Researcher: The target is a CARD domain-containing protein from Characoidei: LSADELSKVRLELIARVSEAVLKDVIDGLRSSNPPVLTGREANQILQANQVQEDRVGQLVDMVYNKGDVASVLMISILEQKDKHLTEKLDPEVKMNFKLQNNIFPC

The starting antibody Fv, numbered sequentially along its heavy (HC) and light (LC) chains, is: VH: EVQLVQSGAELKKPGESLKISCKASGYSFTVLAIVWVRQMPGEGLEWMGSISPILNLIRYSLSFEGRVTFSVDKSTTTAYLQWSSLKVSDSAIYYCARVKPLPGLGLALDPWGQGTLVTVSS VL: DIVMTQSPSSLSASVGDRVTITCRASQSSFWGQNWYQQKPGKAPKVLIYAASRLASGIPSRFSGSGSGSHFTLTISSLQPEDFATYYCQEVQSLLHWTFGQGTKVEIK

Computed backbone of the complex, before any changes:
Amino acid sequence: LSADELSKVRLELIARVSEAVLKDVIDGLRSSNPPVLTGREANQILQANQVQEDRVGQLVDMVYNKGDVASVLMISILEQKDKHLTEKLDPEVKMNFKLQNNIFPC
Amino acid sequence: EVQLVQSGAELKKPGESLKISCKASGYSFTVLAIVWVRQMPGEGLEWMGSISPILNLIRYSLSFEGRVTFSVDKSTTTAYLQWSSLKVSDSAIYYCARVKPLPGLGLALDPWGQGTLVTVSS
Amino acid sequence: DIVMTQSPSSLSASVGDRVTITCRASQSSFWGQNWYQQKPGKAPKVLIYAASRLASGIPSRFSGSGSGSHFTLTISSLQPEDFATYYCQEVQSLLHWTFGQGTKVEIK
């Protein structure tokens, strides 16, 4: 996945993920067993910048770098919290979302 | 090798309860969801529902909600499918399958268990 | 619930034929459609995921195409081992899956 492709995913999610949904997703990723995000990682996302768009961008970057399982879980929680969100994502964006190293054995 | 091994065939009477199992091995069981699928004799595949241990979520299809129960035992890496009161129309093969994330945000069912034949006759 | 309509319900073909099976979902989904093959007495096996991606170990004569709510599976040159039943499947979410009714491919 190129830097341009990652930027497209970030832009689509930034445009559609609300502050409430962001917090719910982070909570879901922290409360999974095993956790996808640590408490430290969640704090970095929420506190690194005060701008909502940068928080969503950092969430996407961090989860993407954790691999396909983490990415699928993020999207699945997003769907639970805003069932229409993923219906609005550009299919080309989805096709360019690539596997990186998984932090979960599978 | 990732495997799902299901419990053996069952012969039951209407009104009896039943719990069948799906033992998983070769992967981190709690991370990936399990799907249950029914196939009635000579018919197609029918999604019954799904269970995700990592998300602590269960979803049943409308046709099966209230009729079956899914559960997992994390210590034995086993998923279960249960009926409280079987009907003759429950006679079918029941499969479990693992939800596998794939490149490009793909999701598929891989692998599948070998199936459990349930026969309910009066 | 999503309705999946697979066409045809059965077909007869000869070895070497090009076979096309179509599937239409009543709604599109983010996760797209998969295709599975099932032989008598066996569990299904995934052939295609995310509409067009070939699963590991599946011969290249199988291909998938389509987007939105309309998808096709093509077998470019049918082989003896390809006589089976094929199912499309739409993935609405991690926990919500829907199969088409199946297409039986038989020897002519």

Modeller: However plausible they seem, the structures and binding effects here are computed, not measured.

Researcher: The first candidate is HC L55→G/HC L102→W/LC L94→P. What happens?

Modeller: HC L55 rests on target L73 and I77, HC L102 grazes target D68, and LC L94 meets target S76. With the edits, predicted binding is much weaker, and no reliable pose emerges. Glycine removes a hydrophobic side chain and proline may distort the loop, but their effects can't be separated from the tryptophan's.

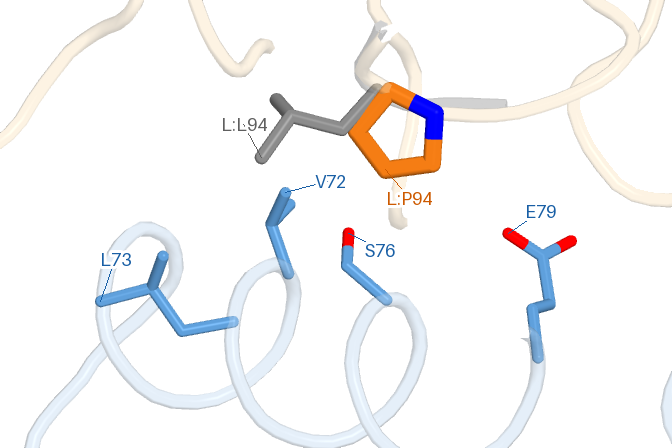
LC L94→P overlaid on the baseline pose near target V72 and S76, with the old side chain gray, the new one orange and target residues blue. Dashes in these pictures mark polar contacts in a single prediction; the discussion ignores those that don't recur across predictions.

Researcher: What about LC Q92→Y/S93→R/L94→H, all in CDR-L3?

Modeller: LC Q92 and S93 only brush target E79, while LC L94 sits against target S76. The predicted effect is strongly negative, leaving the antibody's placement uncertain. Arginine could in principle pair with target E79, but three larger neighbors may crowd this loop.

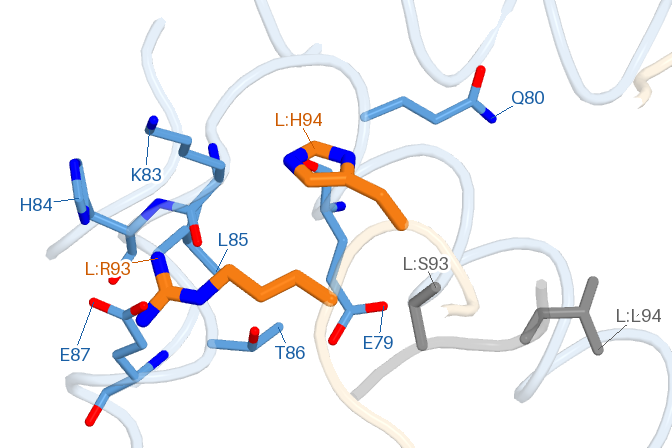
LC L94→H/S93→R on the baseline pose, near target E79, Q80 and K83.

Researcher: And HC L57→I/P101→L?

Modeller: HC L57 in CDR-H2 touches target Q80, and HC P101 in CDR-H3 covers target D68, V69 and V72. This candidate is predicted to bind far more weakly. Altered branching or loop flexibility could matter, but without a dependable pose the cause stays open.

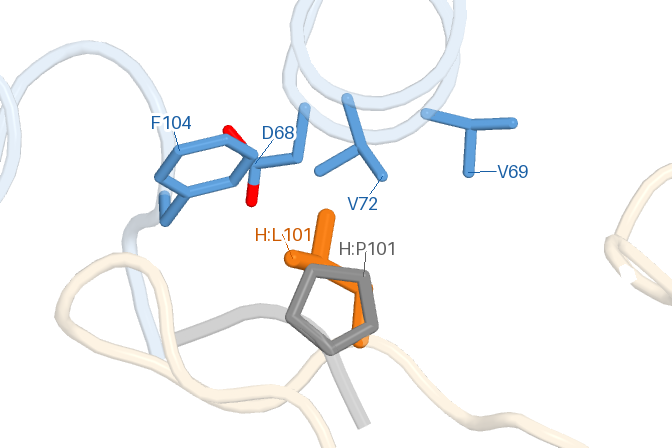
HC P101→L beside target D68, V69 and V72.

Researcher: How does HC L107→Y/LC L94→F fare?

Modeller: These leucines lie against target V72 and S76, respectively. Predicted affinity is much lower with the aromatics, and the complex is poorly defined. The rings may be too bulky to fit against this target helix.

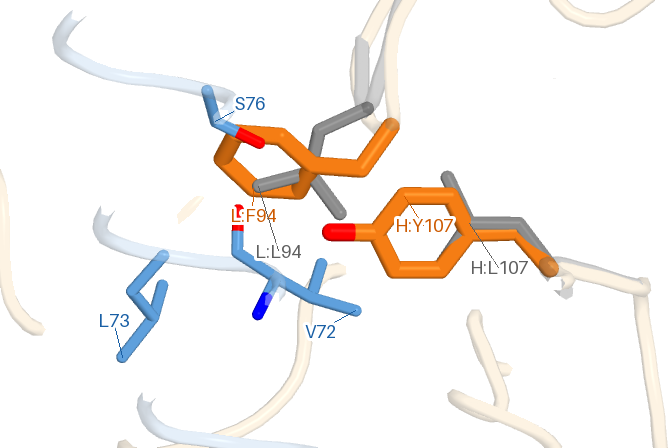
HC L107→Y/LC L94→F on the baseline pose, with target V72, L73 and S76.

Researcher: Next is HC L105→K/LC F30→W.

Modeller: HC L105 nestles among target S71, V72, K94 and F97. LC F30 contacts target I75, T86, L89 and K94, and its backbone hydrogen-bonds to that lysine. The pair is computed to be highly unfavorable, with no trustworthy pose. A positive charge in a greasy site beside target K94 is a plausible cause, though neither edit is isolated.

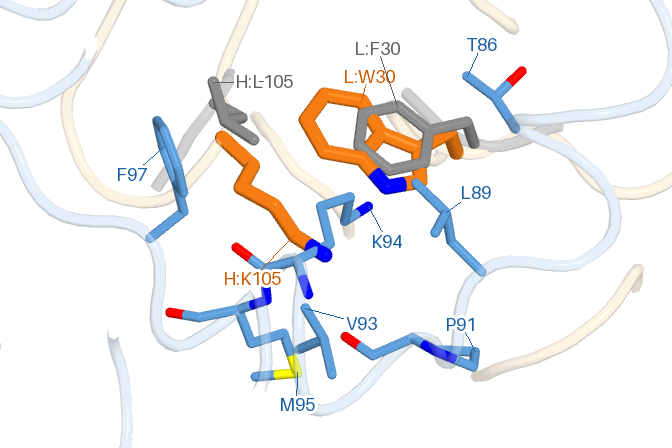
LC F30→W/HC L105→K on the baseline pose, near target L89, K94 and F97.

Researcher: What comes of HC L102→E/HC G104→A/HC L107→E/LC G32→D?

Modeller: HC G104 shares a backbone hydrogen bond with target F97, and HC L107 leans on target V72. HC L102 and LC G32 skim target D68 and K94, respectively. Predicted binding is far weaker, with no settled arrangement. Added acids may be costly beside this hydrophobic surface, and replacing glycines may strain the loops.

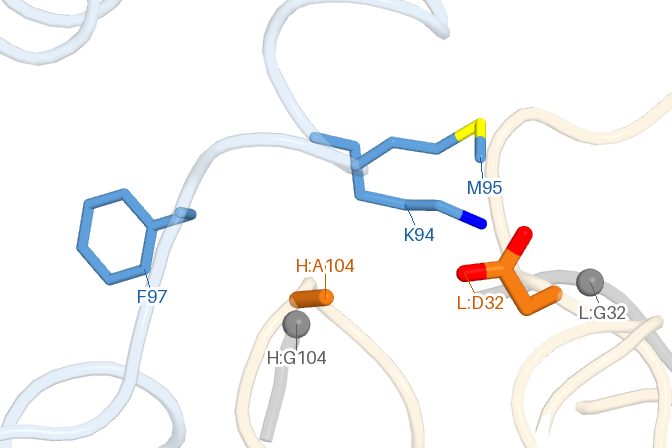
HC G104→A/LC G32→D on the baseline pose, beside target K94, M95 and F97.

Researcher: And HC L57→Q/HC P101→L/LC F30→W?

Modeller: HC L57 meets target Q80, HC P101 the target's D68, V69 and V72, and LC F30 its I75, T86, L89 and K94. Predicted binding is stronger, and this becomes the baseline. HC Q57 hydrogen-bonds to target Q80, HC L101 also reaches target L99, and LC W30 trades target T86 for P91. HC I54 and N56 gain hydrogen bonds to the target backbone at N33 and S31, though some packing elsewhere is lost.

Two of these edits appeared in candidates with much weaker predicted binding, so their company matters. A polar partner for target Q80 and retention of HC L105 may make the difference.

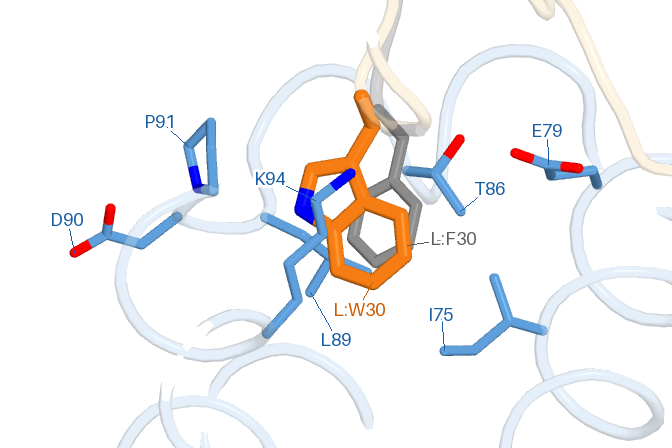
LC F30→W among target I75, L89, P91 and K94.

Researcher: From there, what does HC G104→R/HC L105→P/LC W30→V do?

Modeller: HC G104 lightly touches target K94, M95 and F97, HC L105 contacts target D68, K94 and F97, and LC W30 spans target I75, L89, P91 and K94. The predicted effect is sharply negative, and no pose is convincing. Arginine and proline probably reshape CDR-H3, while valine offers much less surface than tryptophan.

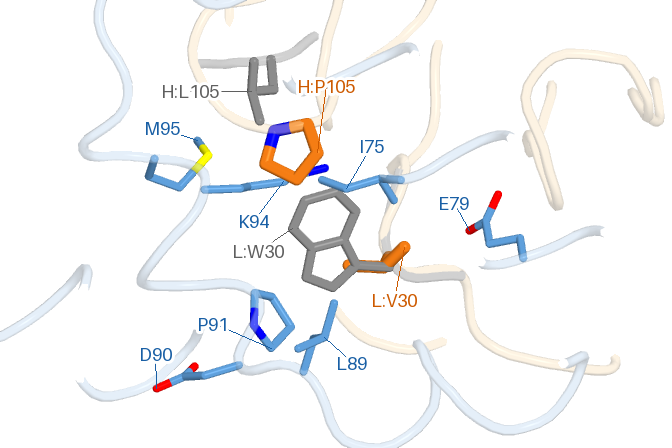
LC W30→V/HC L105→P on the baseline pose, near target I75, P91 and K94.

Researcher: What about HC L55→R/L101→A?

Modeller: HC L55 covers target L73 and I77, and HC L101 lies across target D68, V69, V72 and L99. Predicted affinity is far lower, with the binding geometry unresolved. Both edits plausibly sacrifice hydrophobic packing, one through charge and the other through size.

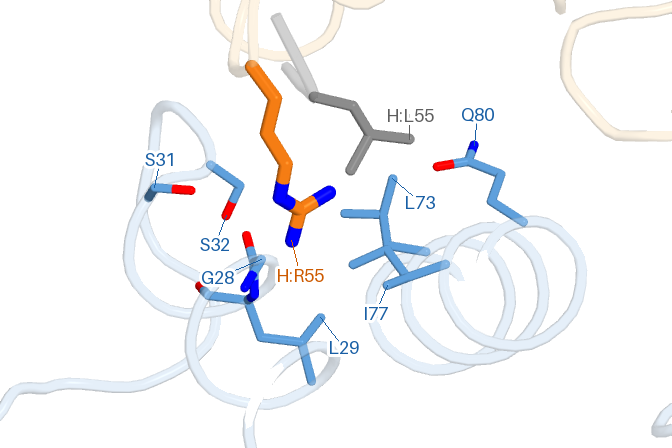
HC L55→R on the baseline pose, near target S32, L73 and I77.

Researcher: And HC L32→I/L102→R?

Modeller: HC L32 in CDR-H1 only grazes target V69 and L73, and HC L102 has no lasting contact. This candidate is predicted to bind more tightly, so both edits carry forward. HC I32 settles against target V69, HC R102 brushes target L99, and HC G104 regains its backbone bond to target F97, while HC N56 loses its bond to target S31. Isoleucine's branching may fit better, though arginine could also influence CDR-H3.

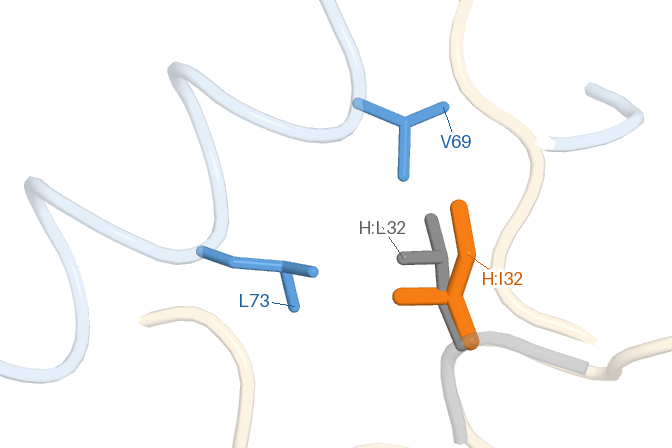
HC L32→I beside target V69 and L73.

Researcher: Next comes HC R98→D/HC P103→D/LC W30→I/LC R53→V.

Modeller: HC R98 has no stable target contact, HC P103 rests on target L99, and LC R53 skims target M95. LC W30 fills its patch and hydrogen-bonds to the target backbone at L89 and D90. The set is computed to be unfavorable. The pose shifts, LC I30 retains only target K94, HC D103 just reaches target K98, and the backbone bond to target F97 disappears. Lost ring packing probably contributes.

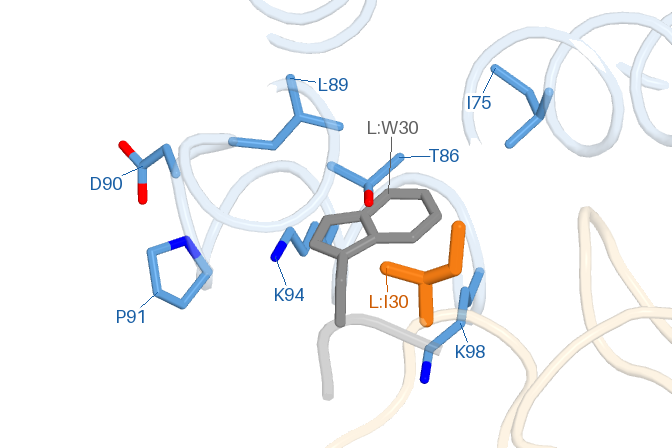
LC W30→I with target I75, L89, D90 and K94.

Researcher: How about HC F29→S/I54→L/L105→I?

Modeller: HC F29 brushes target P105. HC I54 contacts target L73 and bonds backbone to backbone with target N33, while HC L105 meets target D68, K94 and F97. Predicted binding is weaker. HC L54 preserves its predecessor's contacts, but HC I105 keeps only target F97, and HC G104 loses its hydrogen bond. Branching close to the backbone may suit HC 105 poorly.

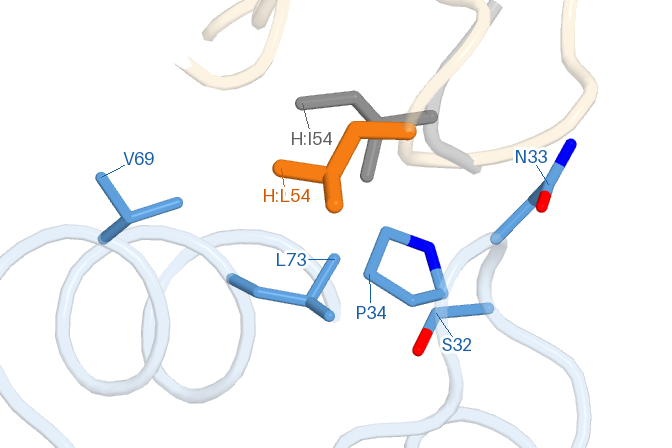
HC I54→L near target N33, P34 and L73.

Researcher: What does LC A55→M/H96→E do?

Modeller: Neither original residue consistently touches the target. The predicted effect is negative. The replacements make no steady contact either, yet HC T30, HC L105 and LC W30 lose packing with target P34, K94 and P91, respectively. Direct contacts don't explain why.

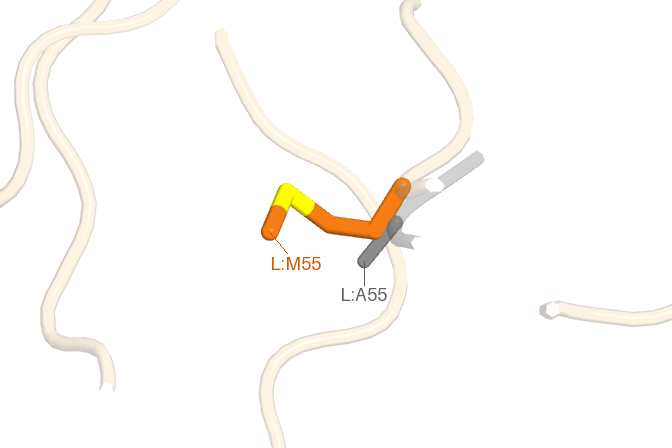
LC A55→M, with no target residue close enough to draw.

Researcher: And HC Q57→E/HC A108→I/HC D110→L/LC A55→M?

Modeller: Only HC Q57 steadily engages the target, hydrogen-bonding to its Q80. Predicted affinity is higher, making this the baseline. HC E57 keeps that bond, and the other new residues stay off the target. LC W30 gains target V93, while HC T30 loses target P34. The edits may adjust how the loops are supported, but none can be credited alone.

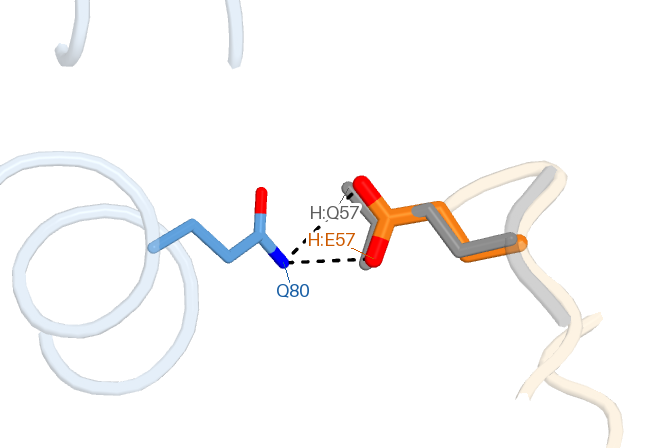
HC Q57→E beside target Q80.

Researcher: What happens with HC G104→N/LC W30→I?

Modeller: HC G104 bonds to the backbone of target F97. LC W30 covers target I75, T86, L89, P91, V93 and K94, with hydrogen bonds to target D90 and K94. The candidate is predicted to bind much more weakly. HC N104 loses the backbone bond, and LC I30 keeps only packing with target T86 and K94. Isoleucine lacks the indole's breadth and hydrogen-bond donor, and asparagine may disturb CDR-H3, whose hold on target L99 loosens.

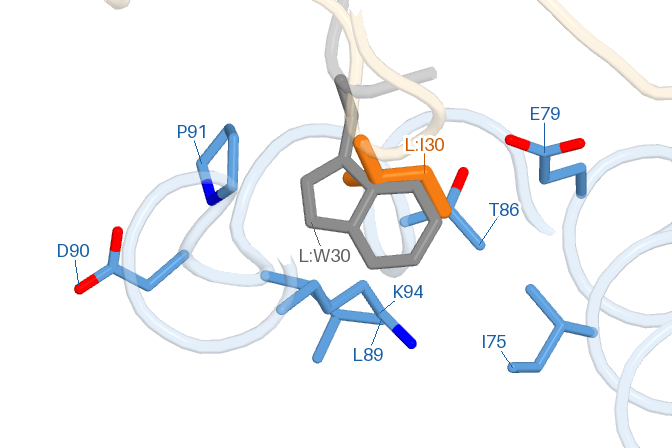
LC W30→I among target I75, T86, P91 and K94.

Researcher: And HC I54→E/HC N56→S/LC L94→F?

Modeller: HC I54 engages target N33 and L73, HC N56 skims target S31 and N33, and LC L94 lies on target V72 and S76. This is computed to be strongly unfavorable, with no credible pose. Charge beside target L73 or a ring crowding the helix could be responsible.

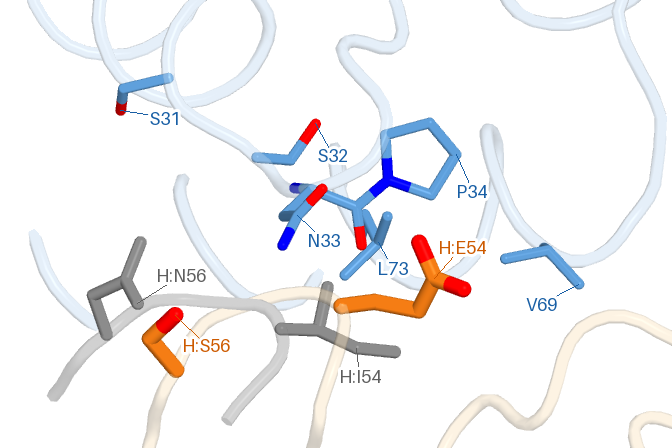
HC I54→E/N56→S near target S31, N33 and L73.

Researcher: Which design comes out best overall?

Modeller: The one carrying HC L32→I/L57→E/P101→L/L102→R/A108→I/D110→L and LC F30→W/A55→M. Its predicted binding is far stronger than the starting antibody's, with a confidently modelled interface: VH: EVQLVQSGAELKKPGESLKISCKASGYSFTVIAIVWVRQMPGEGLEWMGSISPILNEIRYSLSFEGRVTFSVDKSTTTAYLQWSSLKVSDSAIYYCARVKLRPGLGLILLPWGQGTLVTVSS VL: DIVMTQSPSSLSASVGDRVTITCRASQSSWWGQNWYQQKPGKAPKVLIYAASRLMSGIPSRFSGSGSGSHFTLTISSLQPEDFATYYCQEVQSLLHWTFGQGTKVEIK

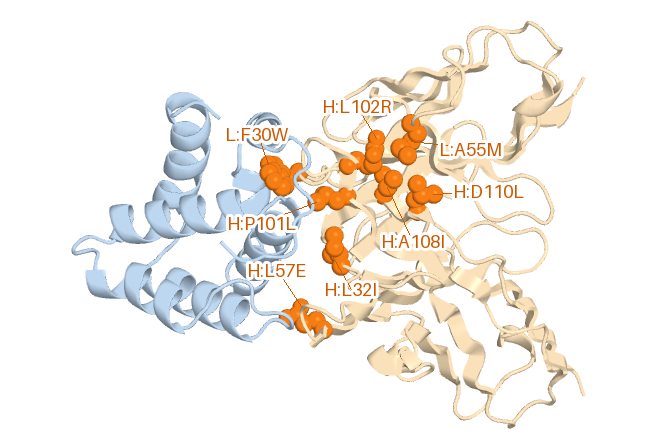
The final complex, with the target pale blue, the binder pale orange and side chains that differ from the start as orange spheres.

Researcher: So what does this target want from a binder?

Modeller: The predictions favor aliphatic side chains along the target helix from V69 to I77: isoleucine at HC 32 and 54, and leucine at HC 55, 101 and 107 and LC 94. They favor tryptophan at LC 30, spanning target I75 and the stretch from T86 to K94, beside the unedited LC W31, which hydrogen-bonds to target E79. HC P103, G104 and L105 hold the target loop around F97 and L99, and glutamine or glutamate at HC 57 gives target Q80 a hydrogen-bonding partner.

Since the edits come in groups, single-position rules remain inferences. Still, the predictions argue against shrinking LC W30, replacing HC G104 or L105, putting rings at LC 94 or HC 107, and bringing charge into the hydrophobic contacts at HC 54, 55, 105 and 107.